Tuning a nanobody against a bacterial antibiotic biosynthesis monooxygenase

Target, antibiotic biosynthesis monooxygenase: MITLNVFFQVNPAKRPAFLSLLNTMVQESNKETGCSFYQLWQCQNDENSYALIENWDDKAALSAHQKTPHWIAFNDAVNGYLTHDYDEHHYTEIAR

Starting nanobody, numbered sequentially along the chain: EVQLVESGGGLVQAGGSLRLSCVASGITFDDGFMAWYRQPPGNERDWVATIVLDDSTYADSVKGRFTVSRDNAKNTLYLQMNSLEPEDTATYYCWDALSSIWGQGTLVTVSS

The two are predicted to dock like this:
Amino acid sequence: MITLNVFFQVNPAKRPAFLSLLNTMVQESNKETGCSFYQLWQCQNDENSYALIENWDDKAALSAHQKTPHWIAFNDAVNGYLTHDYDEHHYTEIAR
Amino acid sequence: EVQLVESGGGLVQAGGSLRLSCVASGITFDDGFMAWYRQPPGNERDWVATIVLDDSTYADSVKGRFTVSRDNAKNTLYLQMNSLEPEDTATYYCWDALSSIWGQGTLVTVSS
Repeated sequence: MITLNVFFQVNPAKRPAFLSLLNTMVQESNKETGCSFYQLWQCQNDENSYALIENWDDKAALSAHQKTPHWIAFNDAVNGYLTHDYDEHHYTEIAR
Repeated sequence: EVQLVESGGGLVQAGGSLRLSCVASGITFDDGFMAWYRQPPGNERDWVATIVLDDSTYADSVKGRFTVSRDNAKNTLYLQMNSLEPEDTATYYCWDALSSIWGQGTLVTVSS
């Protein structure tokens, strides 16, 4: 299992559009084979700071996700709603 | 059945303008996530512009020349293309996130 944490610092003026875009990503990504978790989280102390937390069964599932139309469209557009490009980190589970 | 139909493509001289339309049937538009893409002859499909709610973003190559807009009452997405260059020659596609569908494309040819 591969876990992704993706961090966004949102431009406050564009936050409603960012949230609408990410809601689409959450809805569509949860329909994908090999996706066991896909959720957007807001920082409790900064309403413009967000984390996307994702679990993929394996590298093949994650690779397939990155070829979907919704991922391509998200990846092309999302940085236009941020104060800087998003940060993405990949993890392997160590402890449960 | 859900369909997206692009139109408004054609042959235009460099420096000219075109407005593309994408009409949806079988769904009602709302302020959701839609985009324009283009595929130049012999090349991969490239991102052009995205609109979410009333906020749009553009690829660097088209900023200042292209404008995306939509009319939800007409279920229509628009791409206004000004100051066209030969490098803008491509088949243009619209995409709707909610239905996860592409249109059939409309060909734009820009001659020098």

Every structure and binding effect here is computed, and none has been measured.

1. The first variant is F33M/V52L. The binder's Phe33, in CDR1, rests against Leu21, Thr24, Ala73 and Phe74 of the target, while Val52, in CDR2, touches the target's Ala17, Ser20, Leu21 and Tyr81. Predicted affinity after F33M/V52L stands far below that of the starting design. No reliable bound arrangement emerges, so there are no new contacts to read. Both replacements are hydrophobic, which suggests that shape matters here too, but the pair can't tell us which substitution is responsible. The starting sequence remains the working design.

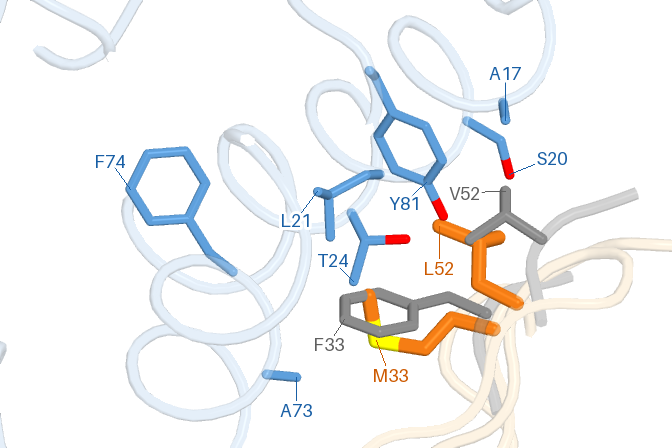
F33M/V52L near target Ala17, Ser20, Leu21, Thr24, Ala73, Phe74 and Tyr81, with old side chains in gray, new ones in orange and target residues in blue. Dashes in these pictures mark polar contacts in a single prediction; only those that persist from model to model count as bonds in the text.

2. D55E lengthens an acidic side chain in CDR2 by one carbon. Asp55 lies against the target's Lys14 and Tyr81 and makes a backbone hydrogen bond with Tyr81. Compared with the working design, D55E comes out better in the prediction. Glu55 keeps all of those contacts and also touches the target's Ala17. The extra length probably lets it settle more comfortably on this patch while keeping a negative charge near the lysine. D55E goes into the working design.

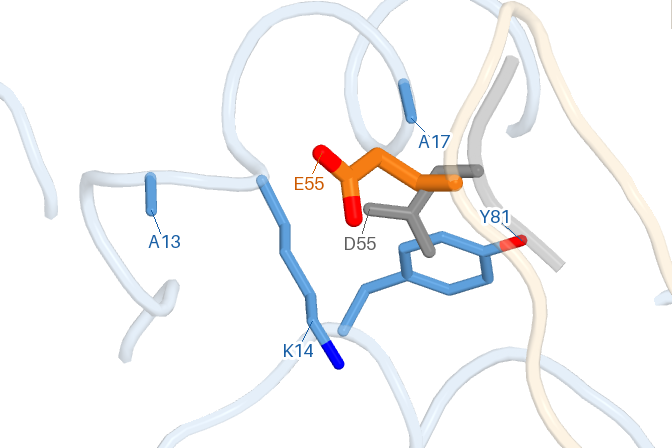
D55E with target Ala13, Lys14, Ala17 and Tyr81.

3. Next door in CDR2 is S56P. Ser56 only grazes the target's Tyr81. Modelling S56P suggests essentially unchanged binding to the target. Pro56 brushes the same tyrosine just as lightly. Proline restricts the backbone and removes an amide hydrogen, so the loop apparently tolerates both changes at a position that has little to do with the target. The working design keeps serine.

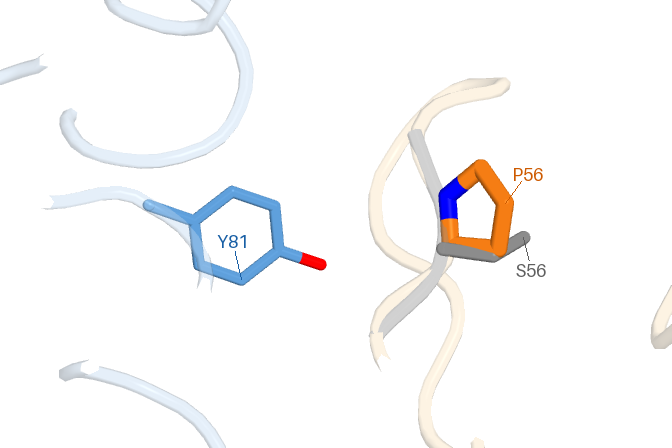
S56P beside target Tyr81.

4. T50I replaces a small, partly polar CDR2 residue with a larger hydrocarbon one. Thr50 sits against Ala77, on one of the target's helices. If the binder acquires T50I, the complex is expected to be far less stable. The variant has no dependable docked structure, so contacts can't explain the result. Isoleucine may be too bulky for the space against the helix, or the threonine hydroxyl may help hold the binder's own shape. Thr50 stays.

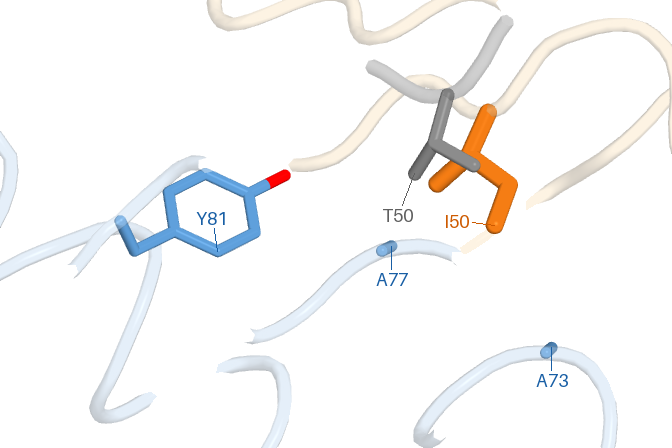
T50I with target Ala73, Ala77 and Tyr81.

5. F33T puts a short, hydroxyl-bearing side chain in CDR1. In the working design, the Phe33 ring covers the target's Leu21, Thr24 and Ala73. The thing to know about F33T is that it is predicted to weaken the interaction greatly. Thr33 manages only a faint contact with Leu21. The ring bridges residues from two target helices, and threonine is most likely too short to span that largely nonpolar surface. The substitution is dropped.

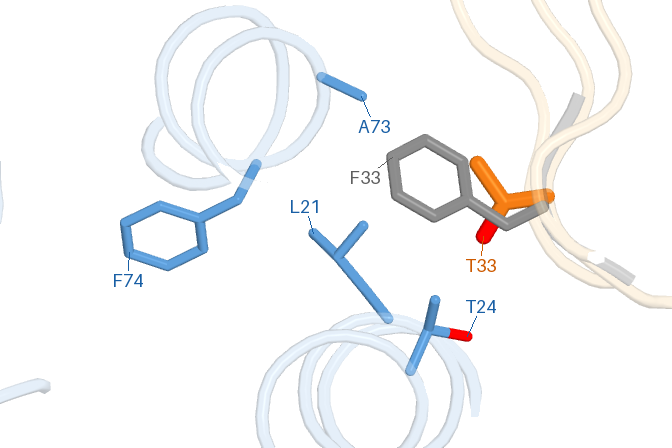
F33T with target Leu21, Thr24, Ala73 and Phe74.

6. F33D/I51L combines an acidic residue in CDR1 with a change of branching in CDR2. Phe33 again starts on the target's Leu21, Thr24 and Ala73, whereas Ile51 hardly reaches the target's Tyr81. Computed affinity after F33D/I51L falls far below that of the working design, and no trustworthy binding position is found. Aspartate is a natural suspect, since it is short and its charge is costly to bury against nonpolar groups. Still, Leu51 could also disturb CDR2, and the two effects aren't separated. Neither is kept.

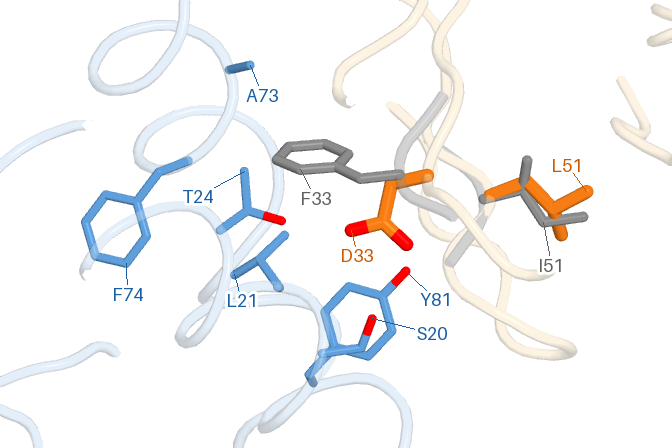
F33D/I51L, with the variant laid onto the earlier design's pose, near target Ser20, Leu21, Thr24, Ala73, Phe74 and Tyr81.

7. T57V exchanges a hydroxyl for a methyl group in CDR2, with almost no change in size. Thr57 lies over the target's Gly80 and Tyr81. Set against the working design, T57V is predicted to be the better binder. Val57 holds on to both contacts and adds the target's Ala77. Alanine, glycine and a tyrosine ring make a fairly nonpolar stretch of helix, which plausibly suits a methyl better than a hydroxyl that has to give up water. The working design now carries D55E/T57V.

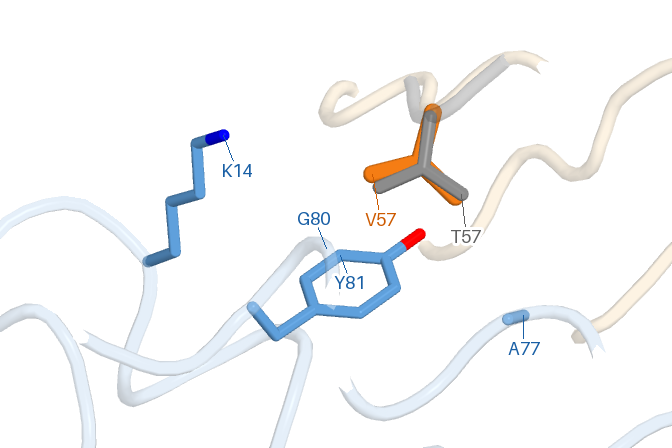
T57V with target Lys14, Ala77, Gly80 and Tyr81.

8. E55Q keeps the length of the side chain and removes its charge. The binder's Glu55 touches Lys14, Ala17 and Tyr81 of the target, with the backbone hydrogen bond to Tyr81. The calculation for E55Q points to much poorer binding. The nanobody shifts on the target, and Gln55 has no consistent contact with it. Because glutamine and glutamate are so alike in shape, the likely explanation is that a negative charge near Lys14 helps position CDR2, although Glu55 shows no actual salt bridge. Glutamate stays.

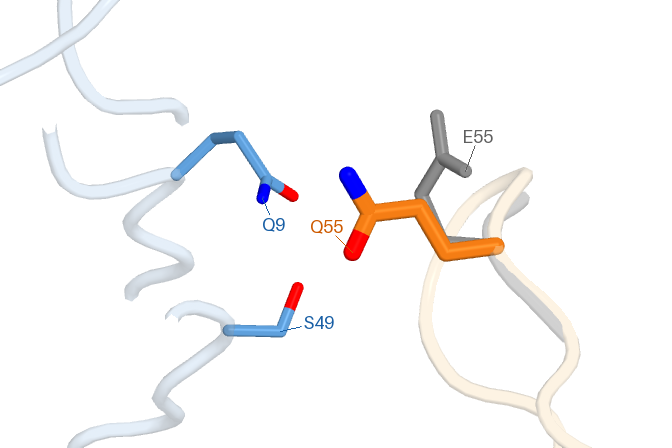
E55Q, with the old binder laid onto the new pose and target Gln9 and Ser49 drawn.

9. F33L trades the aromatic ring in CDR1 for a branched aliphatic group. Phe33 contacts the target's Leu21, Thr24 and Ala73. With F33L in the binder, the modelled complex is less stable. Leu33 retains only Ala73, and the binder's Val52 also loses touch with the target's Ser20. Leucine is hydrophobic enough, but it seems to lack the reach and flat face needed to cover both helices well. The working design is unchanged.

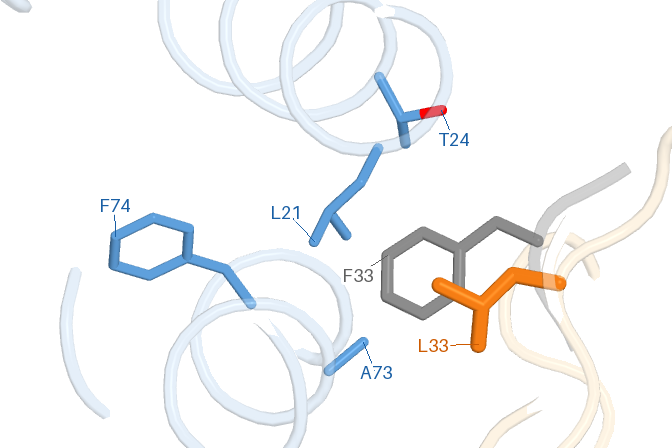
F33L with target Leu21, Thr24, Ala73 and Phe74.

10. F33W/S56T enlarges the CDR1 ring and adds a methyl group in CDR2. Phe33 sits on the target's Leu21, Thr24 and Ala73, while Ser56 has no lasting target contact in this design. The main point about F33W/S56T is that it is predicted to strengthen the interaction. Trp33 keeps the phenylalanine's partners and extends to the target's Met25 and Phe74. Thr56 still makes no steady contact, and the binder's Val52 comes away from the target's Ser20. The broader indole probably fills more of the surface between the helices, though this variant alone can't divide the credit. Both substitutions join the working design.

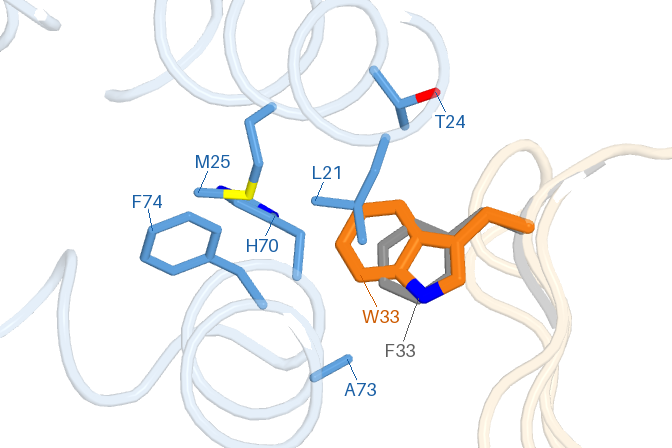
F33W with target Leu21, Thr24, Met25, His70, Ala73 and Phe74.

11. W33M puts a long, flexible side chain in place of the indole. The binder's Trp33 spans the target's Leu21, Thr24, Met25, Ala73 and Phe74. Predicted affinity after W33M sits below that of the working design. Met33 reaches Leu21 and Ala73 but leaves Thr24, Met25 and Phe74 uncovered. It can evidently bridge the helices, yet a thin chain presumably buries less surface than a rigid double ring. Tryptophan is retained.

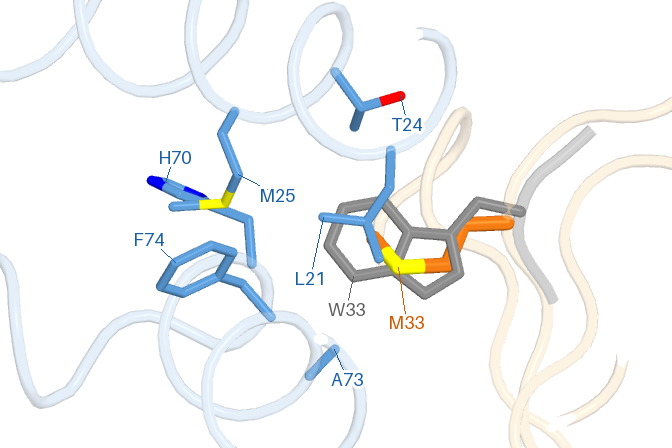
W33M with target Leu21, Thr24, Met25, His70, Ala73 and Phe74.

12. E55D/V57S shortens two CDR2 side chains. Glu55 meets the target's Lys14, Ala17 and Tyr81, including the backbone hydrogen bond, and Val57 covers the target's Ala77, Gly80 and Tyr81. Next to the working design, E55D/V57S is far worse in the prediction. Asp55 still touches the same residues and forms a salt bridge with Lys14, but the hydrogen bond to Tyr81 is gone, and Ser57 merely skims Ala77. Elsewhere, the binder's Val52 swaps the target's Tyr81 for Ser20, and the binder's Ser100 gains a hydrogen bond to the target's Glu28. The new polar contacts apparently don't make up for a looser hold around Tyr81. Either substitution could contribute, and neither is carried forward.

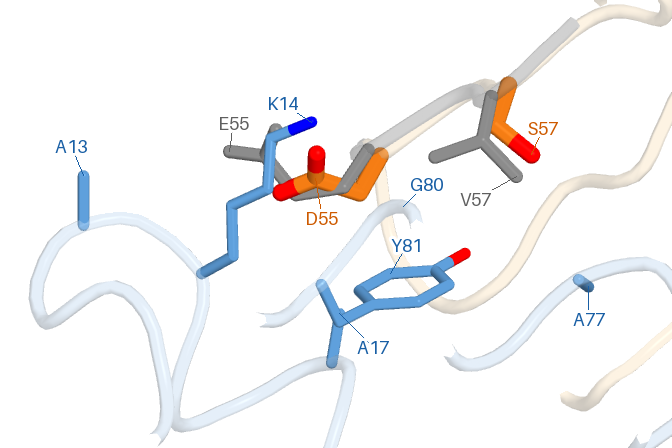
E55D/V57S with target Ala13, Lys14, Ala17, Ala77, Gly80 and Tyr81.

13. V52I/L53Y enlarges two neighbors in CDR2. Val52 fits against the target's Ala17, Leu21 and Tyr81, and Leu53 against its Pro16 and Ala17. Modelling V52I/L53Y indicates far poorer binding to the target. Locally little seems amiss, as Ile52 has the same partners and Tyr53 adds the target's Ser20. Over in CDR3, however, the binder's Trp95 loses the target's Pro69 and His70. Added bulk on one side may tilt the nanobody enough to lift the other side, though we can't say which substitution would do that. Both are left out.

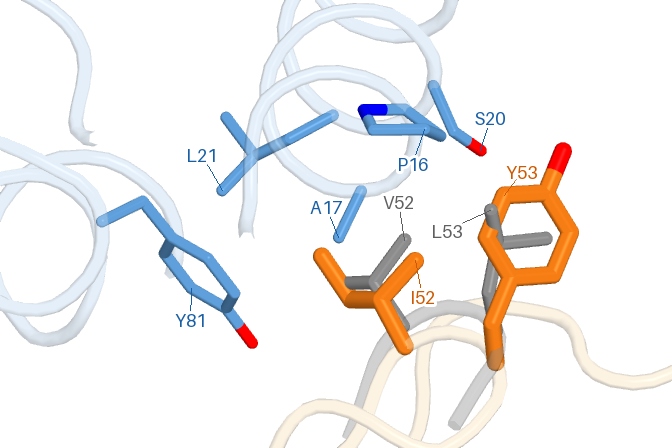
V52I/L53Y with target Pro16, Ala17, Ser20, Leu21 and Tyr81.

14. V52L, this time alone, adds a carbon and moves the branch point away from the backbone. The binder's Val52 contacts the target's Ala17, Leu21 and Tyr81. Should the binder take on V52L, the complex is expected to be less stable. Leu52 picks up the target's Ser20 but loses Tyr81. The binder's Glu55 also loses both its packing and its backbone hydrogen bond with Tyr81, and Trp33 no longer reaches the target's Met25. This looks like a snug site where a larger residue displaces its neighbors. Valine stays.

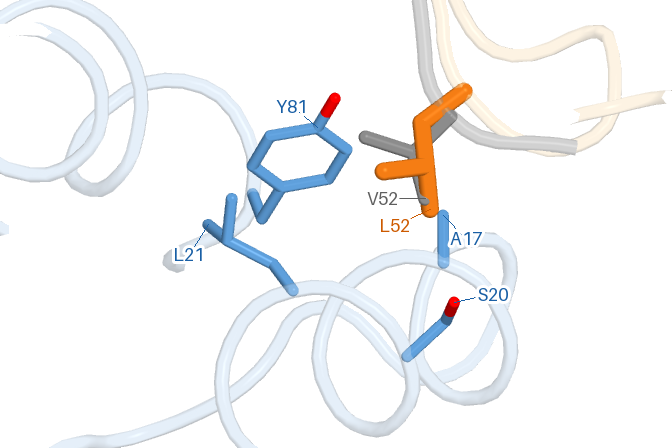
V52L with target Ala17, Ser20, Leu21 and Tyr81.

15. W33F restores the original CDR1 ring while leaving Thr56 in place. Trp33 touches the target's Leu21, Thr24, Met25, Ala73 and Phe74. What matters about W33F is that it is predicted to weaken the interaction. Phe33 keeps Leu21, Thr24 and Ala73 and gives up Met25 and Phe74. This comparison isolates position 33, so tryptophan earns credit of its own for the gain in variant 10, probably through that wider coverage. The working design keeps Trp33.

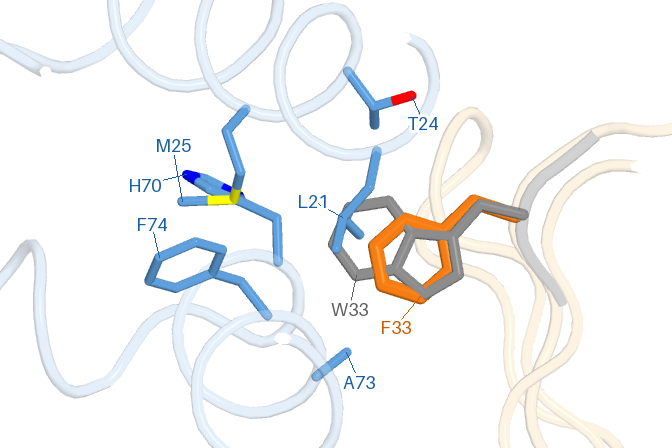
W33F with target Leu21, Thr24, Met25, His70, Ala73 and Phe74.

16. W33L tries leucine in the current background, again replacing the indole that lies on the target's Leu21, Thr24, Met25, Ala73 and Phe74. Computed affinity after W33L ends up far below that of the working design. Leu33 contacts only Leu21 and Ala73. In addition, the binder's Val52 loses the target's Leu21, and its Trp95 loses the target's His70. Those losses in the other two loops suggest that the large ring helps seat the whole binding face. The substitution is not kept.

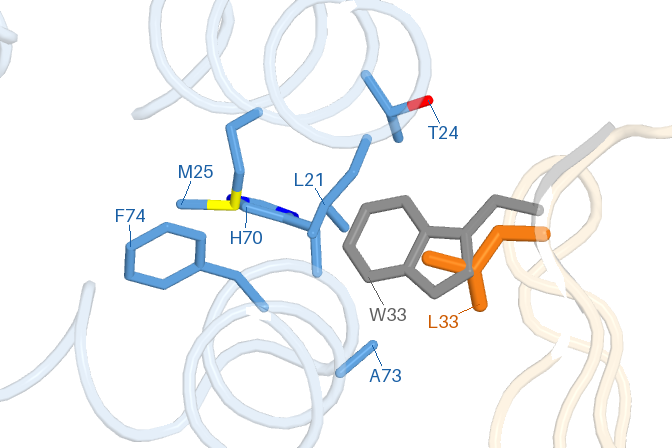
W33L with target Leu21, Thr24, Met25, His70, Ala73 and Phe74.

The best design overall is the one from variant 10, which carries F33W/D55E/S56T/T57V. It is predicted to bind far better than the starting nanobody, and its interface is modelled with confidence.

Final sequence: EVQLVESGGGLVQAGGSLRLSCVASGITFDDGWMAWYRQPPGNERDWVATIVLDETVYADSVKGRFTVSRDNAKNTLYLQMNSLEPEDTATYYCWDALSSIWGQGTLVTVSS

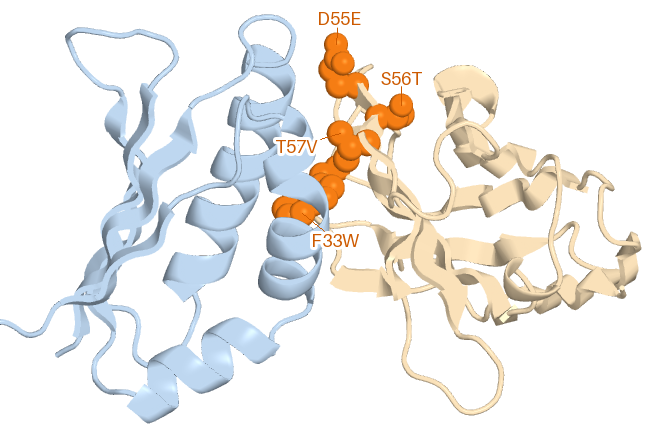
The whole final complex, with the target in pale blue, the binder in pale orange and the side chains that differ from the start as orange spheres.

So what does this target want? The predictions favor close, mostly nonpolar packing across two of its helices, with an acidic residue near the loop that holds Lys14. At binder position 33 they favor a large aromatic, ideally tryptophan, to cover the target's Leu21, Thr24, Met25, Ala73 and Phe74. Phenylalanine, methionine and leucine all fall short of it, and threonine is far poorer than phenylalanine.

Around the target's Tyr81, the predictions favor compact valines at binder positions 52 and 57, and glutamate at 55. There, the neutral amide does much worse and the shorter aspartate is also behind. Position 56 contributes little direct contact and accepts proline, and the value of its threonine is never tested alone.

The rest of the modelled interface comes from residues the binder had at the start. Thr50 sits on the target's Ala77, Leu53 on Pro16 and Ala17, and Trp95 on Pro69, His70 and Ala73. In the framework, Tyr37 hydrogen-bonds to the target's Asp76, and Trp47 lies against Asp76 and Ala77. Tyr37, Trp47 and Trp95 are never varied, so their ideal side chains remain open.

The changes to avoid, on these predictions, are shrinking position 33, adding bulk at 50 or 52, removing the charge at 55, and gaining polar contacts at the cost of the packing around the target's Tyr81.